# Mutations at the interface between a nanobody and a MarR family regulator

The target is a MarR family transcriptional regulator from Pseudomonadota, possibly a single domain of it: MFTVQRIYAYRPDPEQTAVFIDRLYPRGIRKEVFATALWLKDITPSANLRRWYHENPAEHFDGFVSRYHEELHGDTEQTAIRQLLELERQHGSILLLTAVKDPHHSHVSALEQFLGTSFEYRD

The starting binder is a 117-residue nanobody (VHH): QVQLVESGGGLVQAGDSLRLSCAASGRTLSFFVMGWFRQAPGKERERVASILVAIGLTDYADSVKGRFTISRDNAKRTLYLQMNTLKPEDTAVYYCAARASITSLYWGQGTQVTVSS

Here is the predicted structure of the unmutated complex.
Amino acid sequence: MFTVQRIYAYRPDPEQTAVFIDRLYPRGIRKEVFATALWLKDITPSANLRRWYHENPAEHFDGFVSRYHEELHGDTEQTAIRQLLELERQHGSILLLTAVKDPHHSHVSALEQFLGTSFEYRD
Amino acid sequence: QVQLVESGGGLVQAGDSLRLSCAASGRTLSFFVMGWFRQAPGKERERVASILVAIGLTDYADSVKGRFTISRDNAKRTLYLQMNTLKPEDTAVYYCAARASITSLYWGQGTQVTVSS
Repeated sequence: MFTVQRIYAYRPDPEQTAVFIDRLYPRGIRKEVFATALWLKDITPSANLRRWYHENPAEHFDGFVSRYHEELHGDTEQTAIRQLLELERQHGSILLLTAVKDPHHSHVSALEQFLGTSFEYRD
Repeated sequence: QVQLVESGGGLVQAGDSLRLSCAASGRTLSFFVMGWFRQAPGKERERVASILVAIGLTDYADSVKGRFTISRDNAKRTLYLQMNTLKPEDTAVYYCAARASITSLYWGQGTQVTVSS
């Protein structure tokens, strides 16, 4: 099972297996807190795609999702996906952390669509 | 062969205090996140408190804030839970848990805390 939480609400605890799924280091997060999560950079959208999306988010979102799904078929991204799914198999529950303000309209929801599974979004 | 061992549970009256301890036995490991959990009969296990060992950052379940304190003695490598103003609803088996890595999670066997009204 995957649960999505903004990293700013994250409180490390020993039962949680936490994975951070943004490309950039989250501003304002202490290094000791961040170190408790696996940074799975290779599952994230490329820097070029992220930059293109941010030029016009409202108009570019559908294209962003399509292009991100194309990137997720790459060898590097597939290796990251297998790593994530193996962690879920081993631990049963994975906490996905993001700095994104609206995870429902982001690479997080696009990843959810690609994996064909439901994420539980936590406030 | 790392085993976490809880102690300090027992039967007390409402309003009393208890202090739980958790120590590792066997091979020495460096834990980076530790915590206390509890499970009452017929209920799911819930988080009580956690501590990020490197900086002492703590977090508490709302139901215990202001009454319970998590702490660690680095010299003795022992985790504590100070439980003040105990209530009957605090009755549960209390478990210590700790991570040595993102993938290595250890649990204790639990210690019973019973709070009579």

All structures and all effects on binding described here are computed predictions, not measurements. Residues are numbered sequentially along each chain, not by an antibody numbering scheme.

The site centers on the target loop from R11 to T17 and a second stretch from R30 to L38, which is partly helical. The binder's CDR1 lies against target P12, D13, P14 and T36, while CDR2 reaches R11, P12, D13, R30, E32 and V33. CDR3 meets target P14, Q16, T17, A37 and L38. The framework also takes part, with binder R45 forming a salt bridge to target E15.

Each mutant is built on, and compared with, the best design so far, called the reference.

## CDR2 beside the target loop and helix

S50D changes a binder serine that hydrogen-bonds to the backbone of target P12 and rests against D13. With S50D, the binder is predicted to bind the target far less tightly, and the mutation is dropped. No reliable binding mode emerges. A likely cause is that the new carboxylate would sit beside acidic D13, where like charges repel.

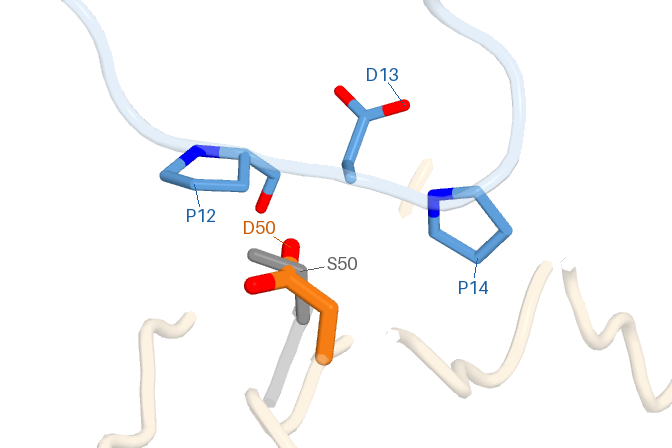
S50D is shown near target P12, D13 and P14, with the old side chain in gray, the new one in orange and target residues in blue. Only one of the repeated predictions is pictured each time, with dashes for its possible hydrogen bonds; the text follows the consensus of the predictions, so the two can differ.

L52A shortens a binder leucine that lies against target E32 and V33. Carrying L52A, the binder is expected to attach much less firmly, so leucine stays. Again the complex has no dependable pose. Alanine is probably too short to cover target V33 and the aliphatic part of E32, which suggests that this nonpolar contact helps anchor CDR2.

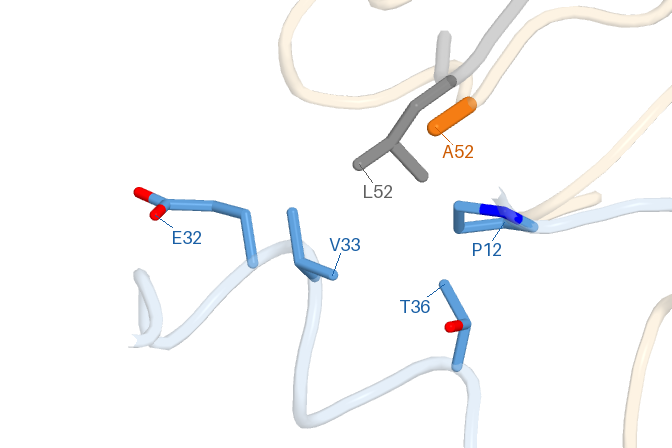
L52A is shown with target P12, E32, V33 and T36.

## CDR3, CDR1 and the surroundings of target P14

L105Q replaces a CDR3 leucine in contact with target P14. This variant's affinity is estimated to be higher than that of the reference, and it becomes the new reference. Q105 only grazes target P14 and E15, but binder R99 gains a hydrogen bond to the backbone of E15. The benefit may therefore be indirect, with a flexible polar side chain letting R99 settle more closely against the loop.

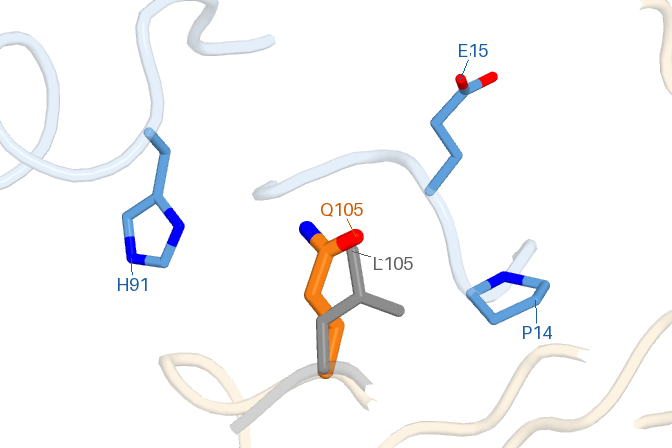
L105Q is shown with target P14, E15 and H91.

G35Y+L52F alters a CDR1 glycine at the edge of target P14 and the CDR2 leucine against target E32 and V33. With this pair, the binder appears in the prediction to bind far less tightly, and neither mutation is kept. The nanobody docks differently: Y35 brushes target P14 and H91, while F52 lies on P12, D13, P14 and T36. The original arrangement may lack room for one or both aromatic rings, but their effects cannot be separated.

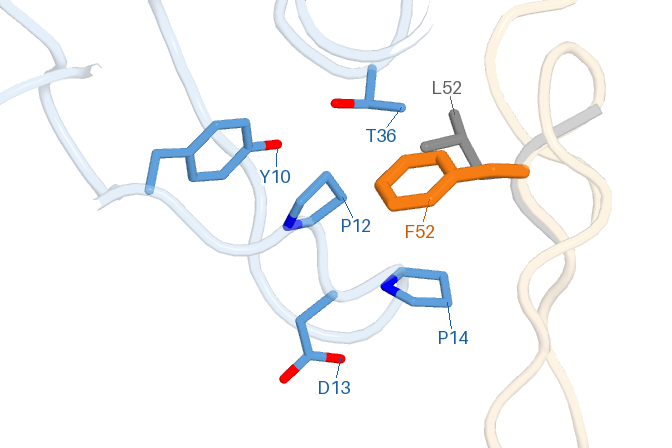
L52F is shown with target Y10, P12, D13, P14 and T36, with the old binder superimposed on the new pose.

I102G+Q105T removes the CDR3 side chain that covers target A37 and L38 and replaces the glutamine bordering P14 and E15. Carrying both mutations, the binder is predicted to attach much less firmly, and the reference is unchanged. The mutant cannot be placed on the target with any confidence. Glycine gives up a nonpolar contact and may loosen the loop, although the branched threonine could also be responsible.

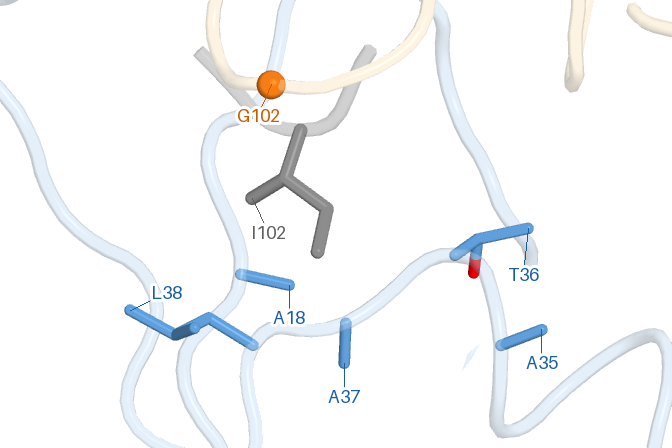
I102G is shown with target A18, A35, T36, A37 and L38.

## The surface around target T36, A37 and L38

T28D+F32L changes two CDR1 residues, of which T28 has no persistent target contact and F32 rests on target T36. The variant's estimated affinity exceeds that of the reference, so both mutations are carried forward. L32 still rests on T36, and D28 remains out of contact. Leucine may fit the small threonine surface better than an aromatic ring does, but the contacts do not explain the gain, and neither mutation can be credited alone.

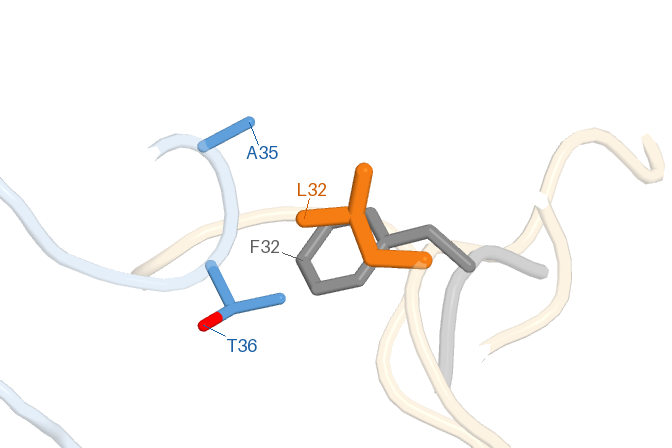
F32L is shown with target A35 and T36.

I102P substitutes proline for the CDR3 isoleucine on target A37 and L38. With I102P, the modelled binder holds the target more tightly, and this mutant becomes the reference. P102 keeps both contacts and adds target T36. Its neighbor T103 now packs against target L87 and forms a backbone hydrogen bond with H91, extending the interface to another helical segment.

Elsewhere, binder R47 and S50 leave target D13, and S50 loses its hydrogen bond to P12. Proline restricts the backbone and plausibly holds CDR3 in a shape whose new contacts outweigh these losses. The trade also suggests that S50D suffers more from the added charge than from the missing hydrogen bond.

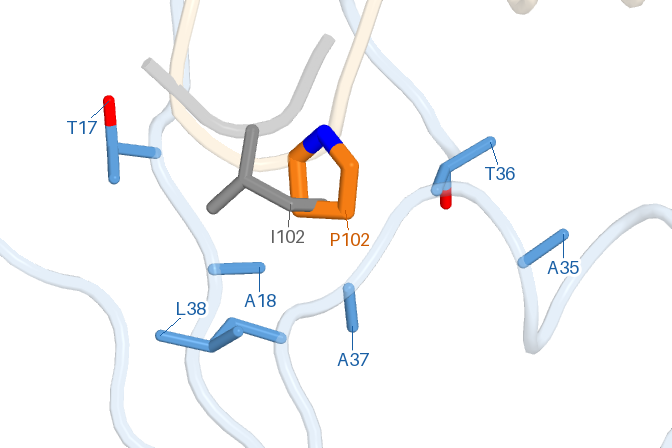
I102P is shown with target T17, A18, A35, T36, A37 and L38.

S104K introduces a positive charge at a CDR3 serine that has no lasting contact with the target. Carrying S104K, the binder is expected to attach with about equal firmness, and the mutation is not adopted. The lysine finds no steady partner either, so it probably remains in solvent.

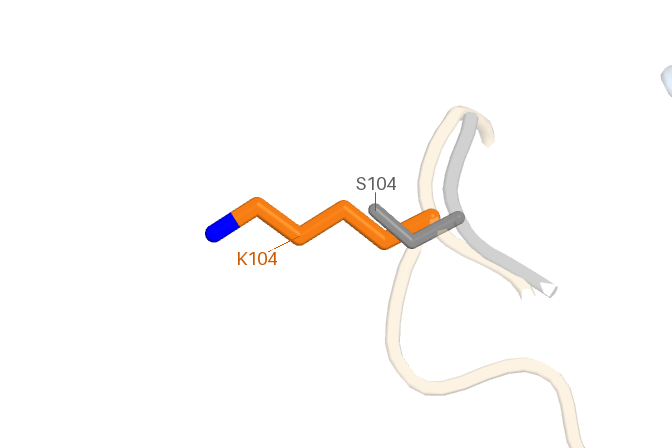
S104K is shown, with no target residue close enough to be drawn.

P102H replaces the binder proline that sits on target T36, A37 and L38. The P102H variant's affinity is estimated to be far lower than that of the reference, and proline is retained. H102 touches target A37 and L38 and hydrogen-bonds to the backbone of A35 and A37, but no longer packs on T36. Binder R47 and S50 also recover their earlier contacts with the target loop.

The new hydrogen bonds evidently do not compensate. A larger, polar ring may suit this surface poorly, and the backbone restraint of proline is gone.

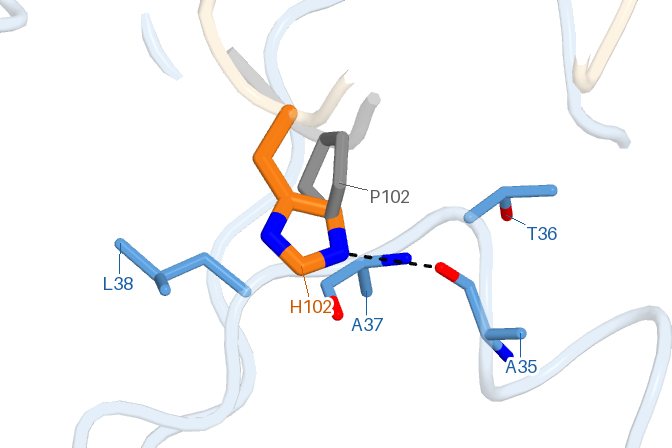
P102H is shown with target A35, T36, A37 and L38.

## Positions 29 and 104 in CDR1 and CDR3

L29S+S104K combines the same lysine with a change to a CDR1 leucine, and neither original residue contacts the target consistently. With this pair, the binder appears in the model to bind about as tightly as before, so the reference stands. S29 and K104 likewise make no stable contact, which probably accounts for the unchanged result.

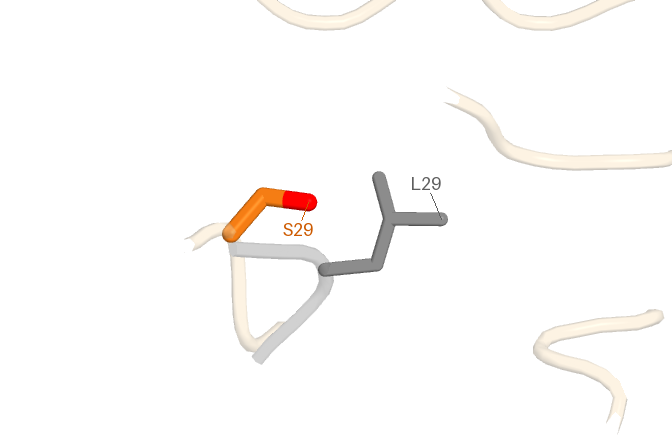
L29S is shown, with no target residue near enough to appear.

L29S is next made alone, at the same leucine outside the contact surface. Carrying it, the binder is predicted to attach with roughly equal firmness, and it is not carried forward. The serine stays clear of the target. Together with the S104K result, this indicates that the double mutant does not conceal a gain offset by a loss.

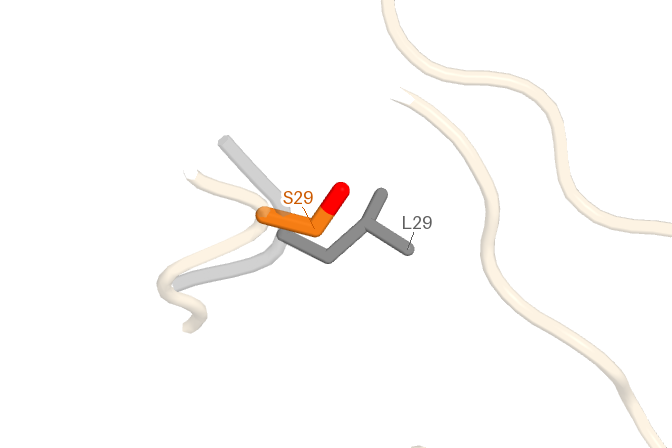
L29S is shown as a single mutation, with no target residue within drawing range.

## CDR1 and CDR2 across target P12 to T36

G35K puts a long, charged side chain on the binder glycine that just reaches target P14. The variant's estimated affinity is far below that of the reference, and glycine is kept. K35 forms a salt bridge with target E15, but the nanobody adopts a different pose. Both mutants that enlarge position 35 shift the pose, which suggests that the original arrangement needs this space left open for P14.

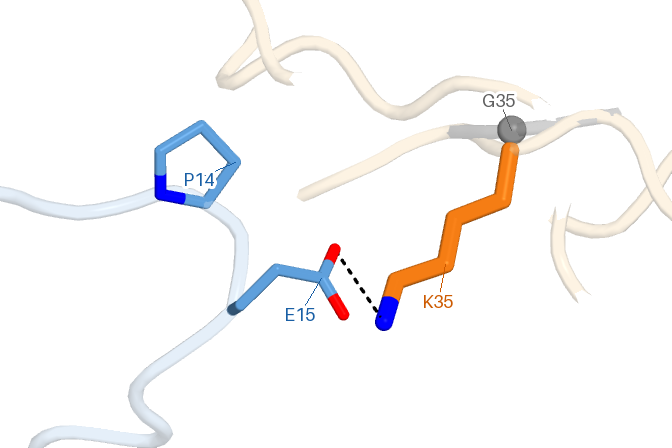
G35K is shown with target P14 and E15, with the old binder overlaid on the new pose.

L32H+L52I changes the binder leucine on target T36 and the one that now touches target P12, E32 and V33. With both mutations, the binder is predicted to bind less tightly, and the pair is discarded. I52 keeps the same partners, whereas H32 leaves T36 and only skims A35. The lost T36 contact is the more visible explanation, but the different branching of isoleucine may also contribute.

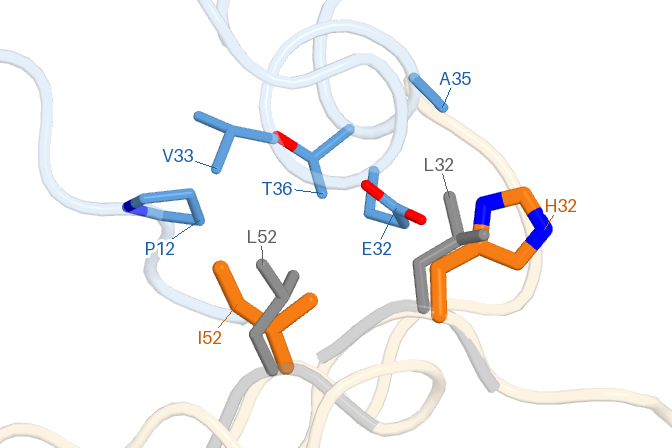
L52I and L32H are shown with target P12, E32, V33, A35 and T36.

## CDR3 between target T36 and H91

T103V changes the binder threonine that lies against target L87 and hydrogen-bonds through its backbone to H91. Carrying T103V, the binder is expected to attach about as firmly as the reference, which remains in place. Valine preserves both interactions. It has nearly the shape of threonine, so the hydroxyl group seems to matter little.

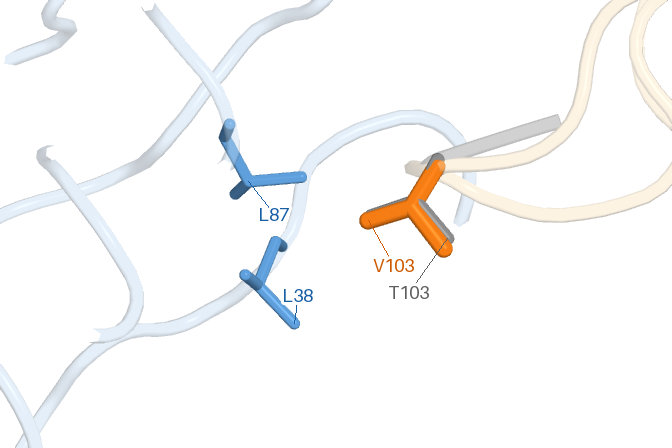
T103V is shown with target L38 and L87.

P102S places a small polar residue where the binder proline covers target T36, A37 and L38. This variant's affinity is estimated to be lower than that of the reference, so proline stays. S102 still contacts A37 and L38 but not T36. Binder T103 loses its hydrogen bond to target H91, while S50 regains its bond to P12. This partly reverses the effects of I102P and supports the inference that proline both fills the surface and positions its neighbor.

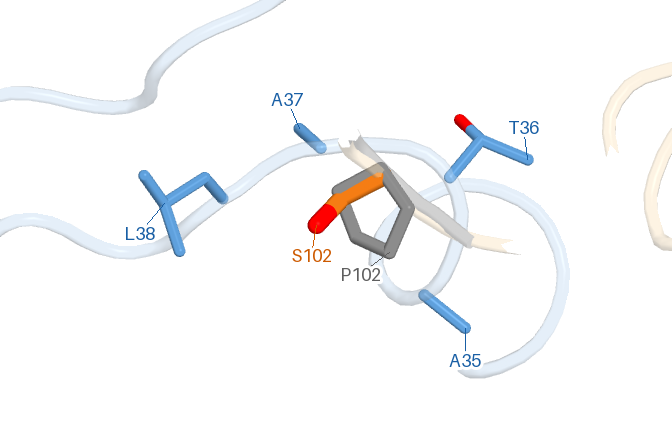
P102S is shown with target A35, T36, A37 and L38.

T103G removes the side chain that meets target L87, at the binder position whose backbone bonds to H91. With T103G, the modelled binder holds the target less tightly, and the mutation is rejected. The hydrogen bond survives, but the L87 contact disappears. Since valine is tolerated, the loss probably reflects missing side-chain bulk, perhaps together with the greater flexibility of glycine.

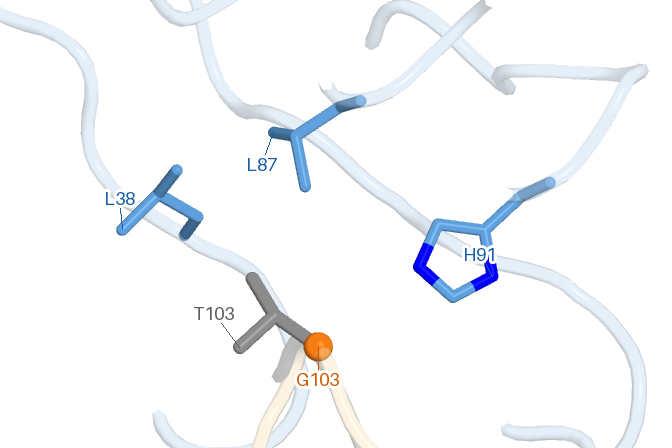
T103G is shown with target L38, L87 and H91.

## The resulting design

The best design carries T28D+F32L+I102P+L105Q: QVQLVESGGGLVQAGDSLRLSCAASGRDLSFLVMGWFRQAPGKERERVASILVAIGLTDYADSVKGRFTISRDNAKRTLYLQMNTLKPEDTAVYYCAARASPTSQYWGQGTQVTVSS

Its interface is modelled with confidence, and its predicted binding is far stronger than that of the starting nanobody.

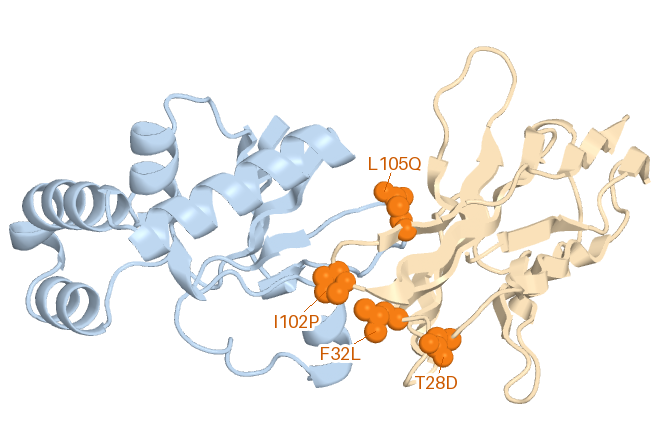
The whole final complex is shown with the target in pale blue, the binder in pale orange and side chains that differ from the start as orange spheres.

## What the predictions favor at this site

The predictions favor a close fit around target P14, supplied by binder V33, F37, A97 and R99, with glycine at position 35. Binder R99 hydrogen-bonds to the P14 and E15 backbone and to T17, and glutamine is preferred to leucine at nearby position 105. Salt bridges join binder R45 to target E15 and binder D59 to target R11. These charged residues are not varied, so their importance is inferred from the structure alone.

Around this loop, the preferred side chains are moderate in size and mostly nonpolar. They are leucine at binder position 52 for target P12, E32 and V33, leucine at 32 (tested together with D28) for T36, and proline at 102 for T36 to L38. Position 103 accepts threonine or valine against target L87 while its backbone engages H91. Positions 29 and 104 tolerate the changes tried.

The predictions disfavor an acidic residue at binder position 50, large side chains at 35, truncation at 52 or 103, and histidine or serine at 102. An added hydrogen bond or salt bridge is not enough to improve predicted binding here when it comes at the cost of packing or pose.